Client: The target is DNA topoisomerase IV from Rhizobium, possibly a single domain: MVPTIMNRSQVPLDSRDLETCQRVFDEIRTDHQVTKDSDEAELIASLIISLYRQGVRDPKHLQSMVEVARGLFEPIER

The starting minibinder has 81 residues: SSKQQEAMIELLEIMGRMLNEAGDDKGPETDKDYLERIKNEKSPKKRKKLIEEMVDSVLKNHPELDKESKKRLKELVEEIV

Computed backbone of the complex, before any changes:
Amino acid sequence: MVPTIMNRSQVPLDSRDLETCQRVFDEIRTDHQVTKDSDEAELIASLIISLYRQGVRDPKHLQSMVEVARGLFEPIER
Amino acid sequence: SSKQQEAMIELLEIMGRMLNEAGDDKGPETDKDYLERIKNEKSPKKRKKLIEEMVDSVLKNHPELDKESKKRLKELVEEIV
């Protein structure tokens, strides 16, 4: 597990934080058949960490926000 | 579109920061309910309306938000809808 990620919040993520993020990542990948090493998987992982650091800590809440943000339903178009 | 997706990501990041600063993790699950409805809505028009309603609810329930964050949320909604 990555031991520390320092960003604008300056709050290090511990192993429990990373386990939560990993669990959400795996659930989204399974639900939406996203290949582990794909560009989409990287974007999902980055967004999960970003939202977690912003304060979204509940796994279901985090998953829902990421799914909406990535358009894992229908694309939002004008 | 890519611009609408980027706007949605930024909108959700602002909402996440704002909820953390307000301590809203202990409060009602209003935005969580909206997120589930948005996720399951197949109609793009109805989904955009739900996104707008979600942001309106957040703005109403968090009057302590700084003016710049409120302005940015409104700008991002206009890009999405």

How does it sit?

Consultant: All structures and binding effects here are computed, not measured. On binder helix 1, Ile9 meets target Leu47, Leu12 covers target Met65 and Ala69, and Glu13 hydrogen-bonds to target Ser50. On helix 2, Asp31 hydrogen-bonds to target His61, Leu35 and Ile38 rest against target Val68, and Lys39 forms a salt bridge with target Glu67.

Client: What does the first round, S1P+G16V+N20K, do?

Consultant: Predicted affinity decreases, and no reliable pose emerges. Binder Gly16 lies close to target Gly55 and Val56, so valine may crowd them, though that substitution is not isolated.

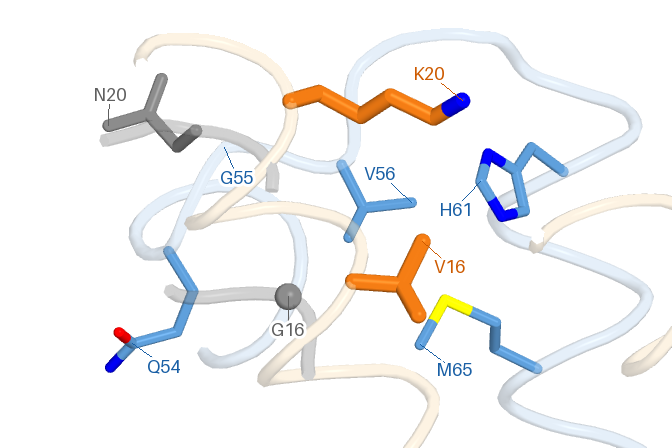
G16V+N20K overlaid on the earlier pose, with old side chains gray, new ones orange, and target residues including Gln54, Gly55 and Val56 blue. Each close-up shows one of several predicted models, with close polar atoms joined by dashes; only those that persist from model to model count as bonds in the text.

Client: And E13F+D25A+D66P?

Consultant: It comes out behind in the prediction, with its placement uncertain. Phenylalanine cannot keep the hydrogen bond to target Ser50, but proline in a binder loop could also be responsible.

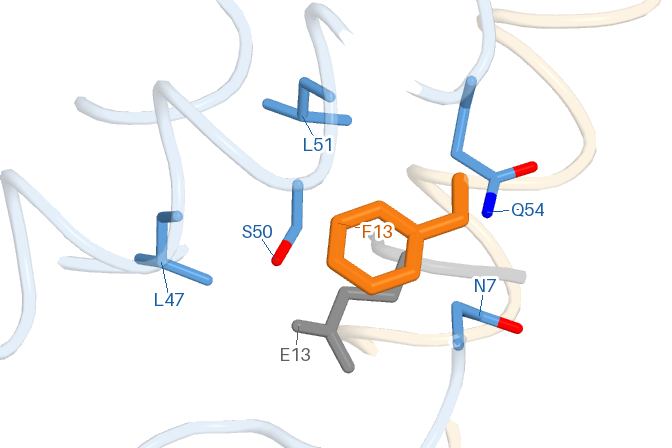
E13F beside target Leu47, Ser50 and Leu51.

Client: What about Q4Y+N20T+D25N?

Consultant: Predicted binding is reduced. Of the replaced residues, only Asn20 steadily touches the target, at Gln54 and Gly55. Without a dependable pose, the cause stays open.

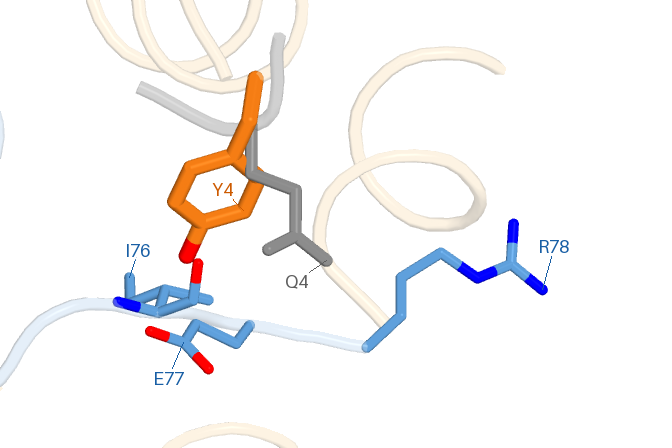
Q4Y overlaid on the earlier pose, near target Ile76, Glu77 and Arg78.

Client: How does E13K+P28A fare?

Consultant: The modelled interface improves, making this the incumbent, the design that further substitutions build on. Binder Lys13 rests against target Ser50 without the hydrogen bond, and Ala28 grazes target His61. Binder Gln5 gains target Phe73, while Met8 and Arg47 reach target Leu72. Removing proline may steady helix 2, but the credit cannot be divided.

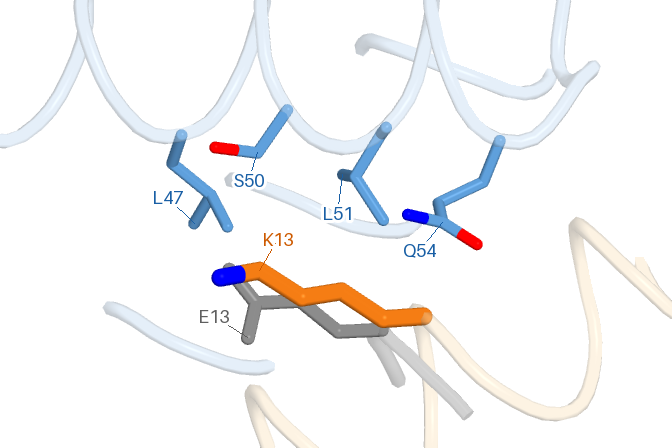
E13K beside target Ser50, Leu51 and Gln54.

Client: Next, L19K+I38K+R47M?

Consultant: Predicted affinity decreases sharply, leaving no trustworthy pose. Binder Ile38 normally lies against target Val68, and burying a lysine charge there is plausibly costly.

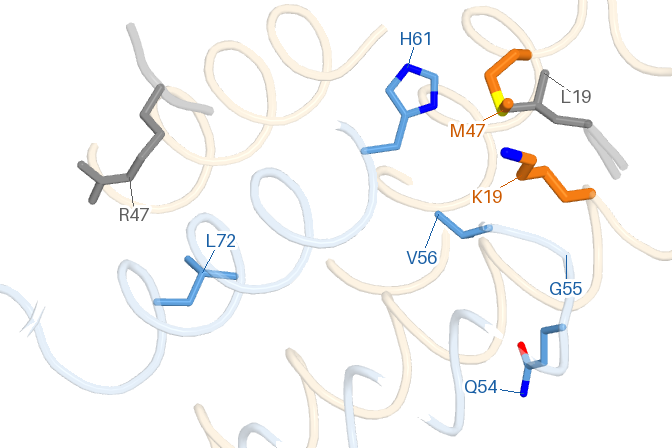
L19K+R47M with target His61 and Leu72.

Client: What happens with E6L+K13Y+E36R?

Consultant: It comes out far behind in the prediction and cannot be placed reliably. Tyrosine may be too bulky beside target Ser50, though the binder also loses acidic side chains at the interface edge.

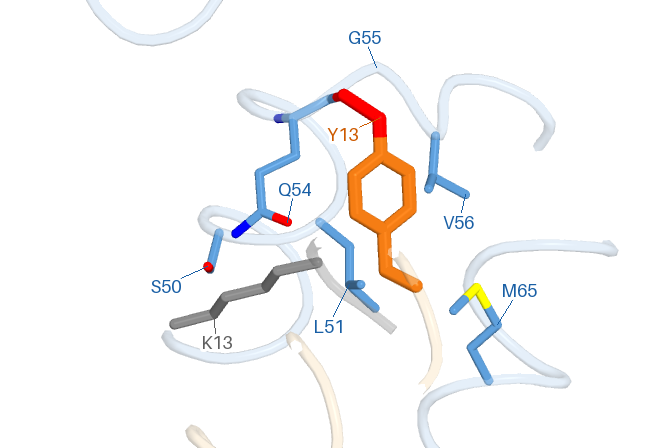
K13Y near target Ser50, Leu51 and Gln54.

Client: And K32L+D66E?

Consultant: Predicted binding is greatly reduced. Binder Leu32 still touches target His61 but cannot make the incumbent's salt bridge to target Asp58, which may contribute. Binder Arg17 also loses target Gln54.

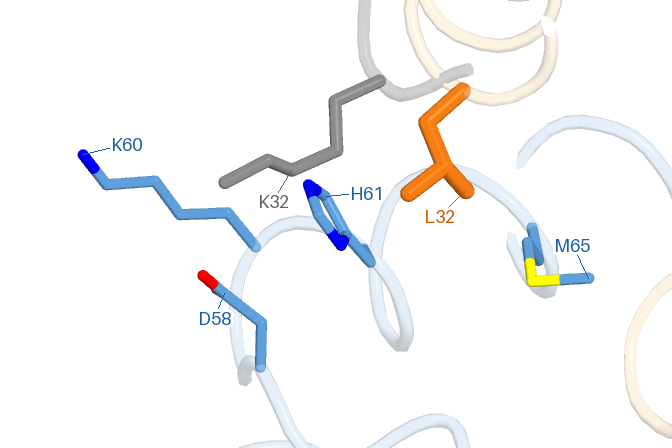
K32L near target Asp58, Lys60 and His61.

Client: What about K32L+S69T?

Consultant: The modelled interface deteriorates markedly. The same salt bridge disappears, and binder Leu35 slips from target Ser64. Position 69, on binder helix 4, has no lasting contact before or after.

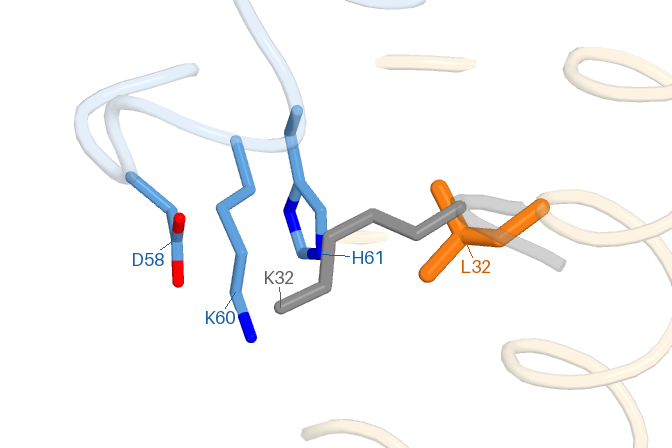
K32L with target Asp58, Lys60 and His61.

Client: And K32L+V58P+S69T?

Consultant: Predicted affinity increases, and all three substitutions enter the incumbent. Binder Leu32 lacks the salt bridge but lies against target Lys60 as well as His61, and binder Glu36 gains a hydrogen bond to target Ser64. Only V58P separates this from the previous round, so it makes the difference in this background. Binder Pro58 has no steady target contact; perhaps it reshapes helix 3 and reseats helix 2.

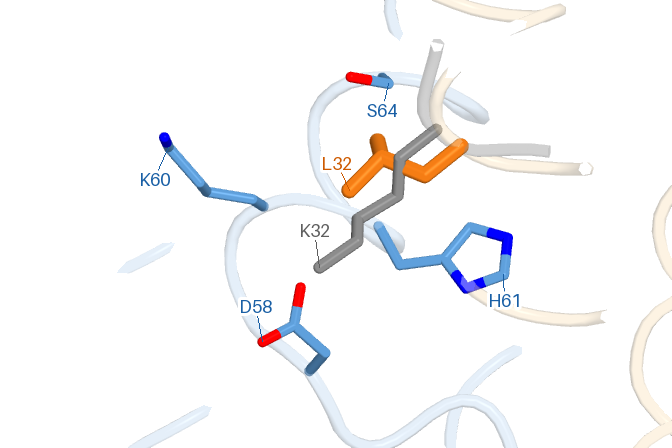
K32L among target Asp58, Lys60, His61 and Ser64.

Client: What does M8G+R47W do?

Consultant: Predicted binding is much reduced, with no convincing pose. Binder Met8 spans target Val68, Ala69, Leu72 and Phe73. Glycine removes that nonpolar cover and may loosen helix 1, although the tryptophan could hurt too.

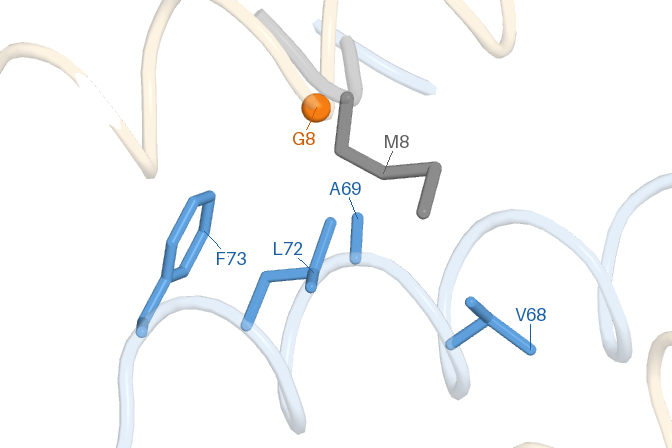
M8G facing target Val68, Ala69, Leu72 and Phe73.

Client: How about I9F+N20H+R47L?

Consultant: This comes out behind in the prediction. Binder Phe9 keeps target Leu47 and adds Ala69, and His20 retains target Gly55, but binder position 47 lets go of target Leu72. These contacts identify no clear culprit.

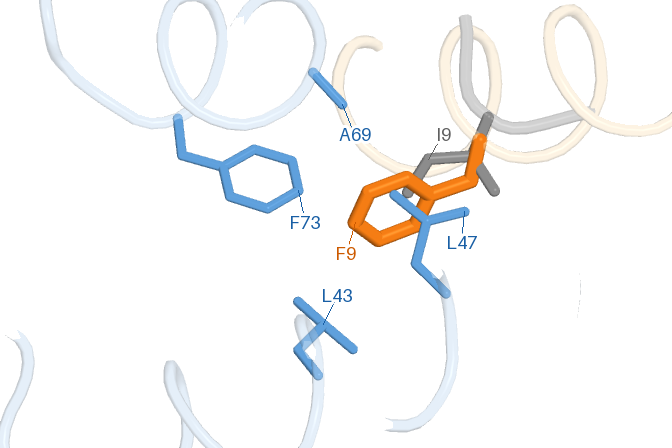
I9F beside target Leu47 and Ala69.

Client: And R17H+A28W+D31T?

Consultant: The modelled interface deteriorates severely. Binder Trp28 reaches target Val56, His61 and Met65, but Thr31 lacks aspartate's hydrogen bond to target His61, and binder Glu36 loses its bond to target Ser64. Binder His17 only brushes target Gln54. Added bulk apparently fails to compensate.

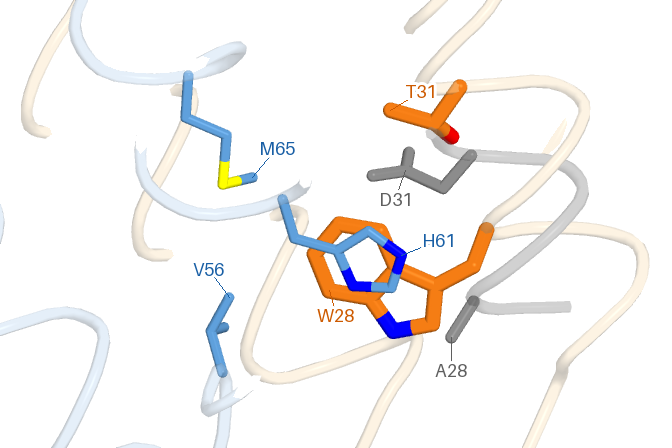
A28W+D31T with target Val56, His61 and Met65.

Client: What of I9N+A28T+D31Y?

Consultant: Predicted affinity decreases steeply, and the pose is unresolved. Asparagine puts a polar group where isoleucine meets target Leu47, while tyrosine replaces the aspartate bonded to target His61. Either could be damaging.

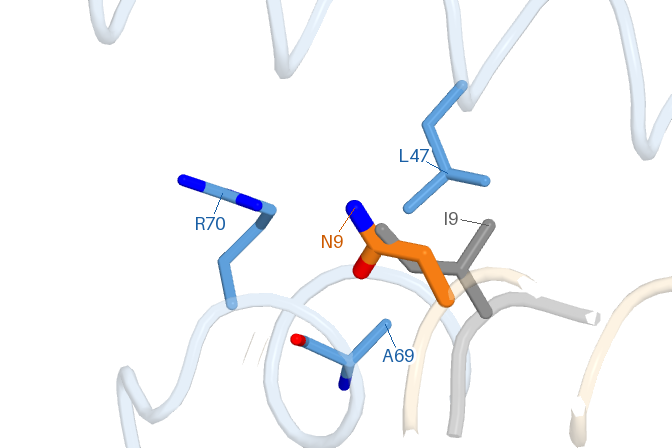
I9N near target Leu47, Ala69 and Arg70.

Client: Next, L12S+L35V?

Consultant: It falls far behind in the prediction, without a credible placement. Both binder leucines touch target Met65, with Leu35 also covering target Ser64 and Val68. Smaller side chains probably leave this central patch underfilled.

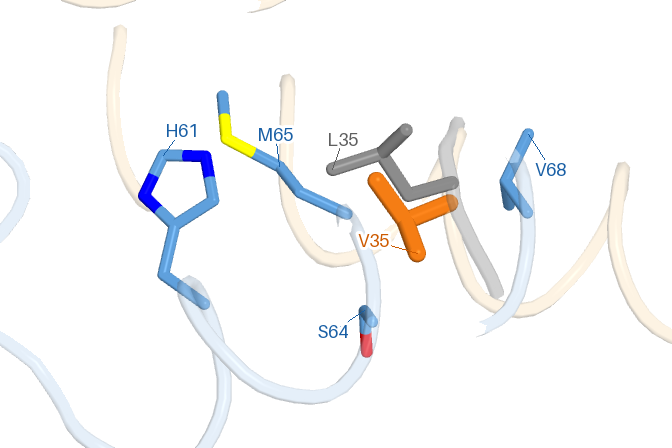
L35V overlaid on the earlier pose, by target Ser64, Met65 and Val68.

Client: How does K13L+K39A do?

Consultant: Predicted binding is strongly reduced. Binder Leu13 adds target Leu51, but Ala39 gives up the salt bridge to target Glu67, and binder Asp31 leaves target His61. Those polar losses may outweigh the new packing.

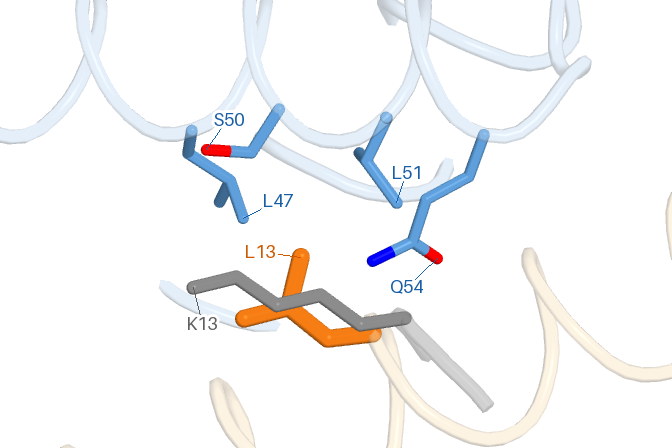
K13L beside target Ser50, Leu51 and Gln54.

Client: And Q5R+K13I+L32Q?

Consultant: Predicted affinity decreases. Binder Ile13 adds target Leu47, binder Arg5 and Gln32 keep their predecessors' partners, and binder Asn20 gains a hydrogen bond to the backbone of target Gln54. The contacts do not explain the decline.

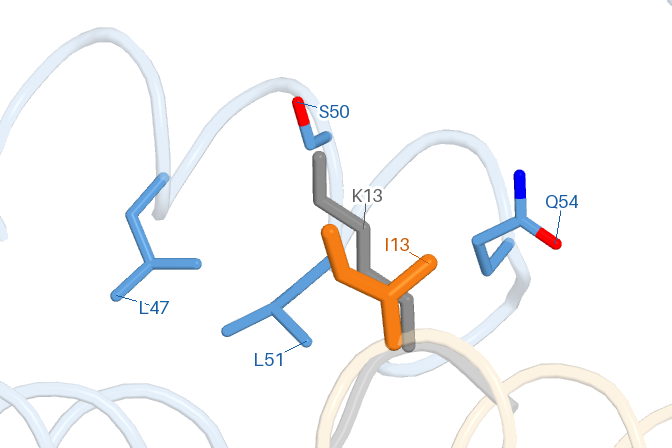
K13I beside target Leu47, Ser50 and Gln54.

Client: What about K13L+M18I+E29K?

Consultant: It comes out ahead in the prediction and becomes the incumbent. Binder Leu13 keeps target Ser50 and Gln54 and adds Leu51, a natural nonpolar partner. Binder Leu12 gains target Ala69, though Arg17 loses target Gln54. Leucine may pay off now that binder Lys39 is retained, but Ile18 and Lys29, neither steadily touching the target, could help indirectly.

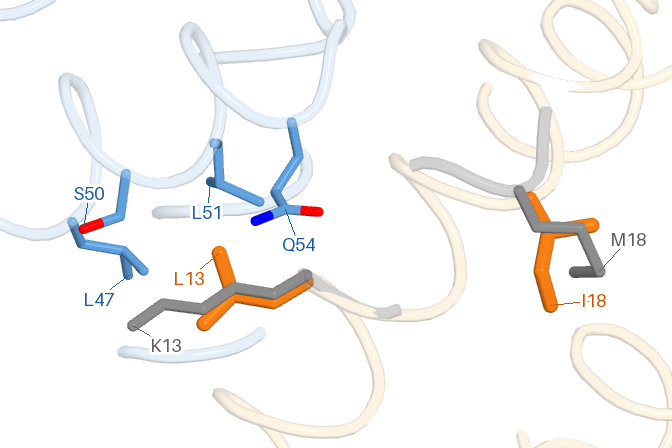
K13L+M18I with target Ser50, Leu51 and Gln54.

Client: And L32D+D33A?

Consultant: The modelled interface deteriorates substantially. Binder Asp32 loses leucine's contact with target Lys60 and brings a negative charge near target Asp58, suggesting repulsion. Binder Leu13 also parts from target Gln54.

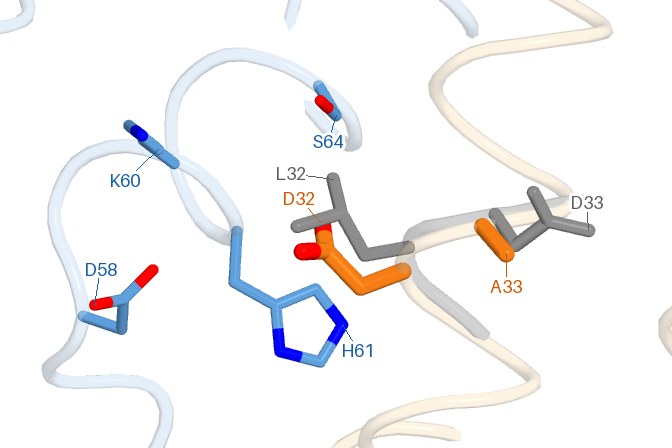
L32D+D33A near target Asp58, Lys60 and His61.

Client: What does Q5R+L13Y+A28L do?

Consultant: Predicted affinity decreases greatly. Binder Tyr13 adds target Leu47 and a hydrogen bond to Ser50, while binder Arg5 and Leu28 settle against target Phe73 and His61 respectively. However, binder Leu12 loses target Ala69, and Lys39 loses target Val68. The larger side chains may shift the helices off that central patch.

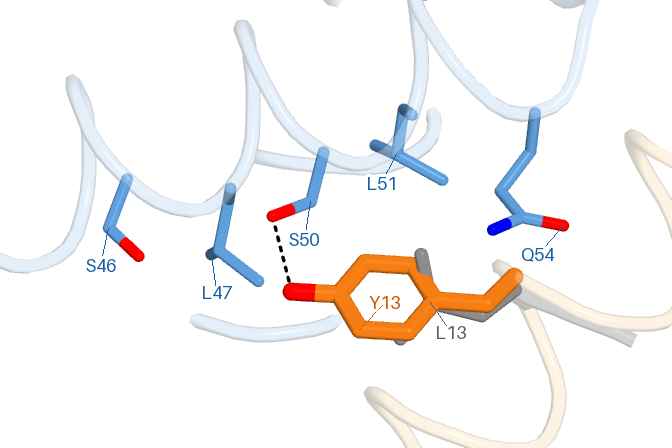
L13Y among target Leu47, Ser50, Leu51 and Gln54.

Client: Which design is best overall?

Consultant: The one carrying E13L+M18I+P28A+E29K+K32L+V58P+S69T, far ahead of the start in the prediction and with a confidently modelled interface: SSKQQEAMIELLLIMGRILNEAGDDKGAKTDLDYLERIKNEKSPKKRKKLIEEMVDSPLKNHPELDKETKKRLKELVEEIV

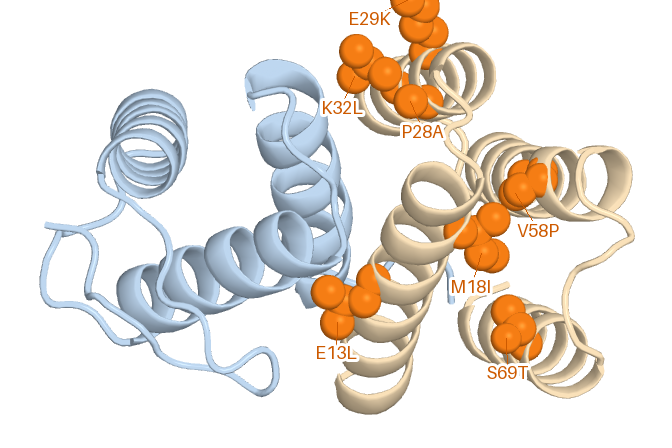
The final complex, target pale blue and binder pale orange, with side chains that differ from the start as orange spheres.

Client: So what does this target want from a binder?

Consultant: The predictions favor a nonpolar core spread over two helices. Binder Met8, Leu12, Leu35 and Ile38 cover the patch formed by target Met65, Val68 and Ala69, while binder Ile9 and Leu13 meet target Leu47 and Leu51. Around it they favor matched polar partners: binder Asp31 for target His61, Glu36 for target Ser64, and Lys39 for target Glu67 and Ser64. Binder Leu32 fits against target Lys60 and His61, but comes out ahead only alongside Pro58.

They disfavor designs that shrink the core residues or make them polar, replace Asp31 or Lys39, put an acid near target Asp58, or carry aromatics at binder position 13 or anything larger than alanine at 28. Because the substitutions come in groups, these preferences are inferences, and extra contacts alone do not ensure better predicted binding.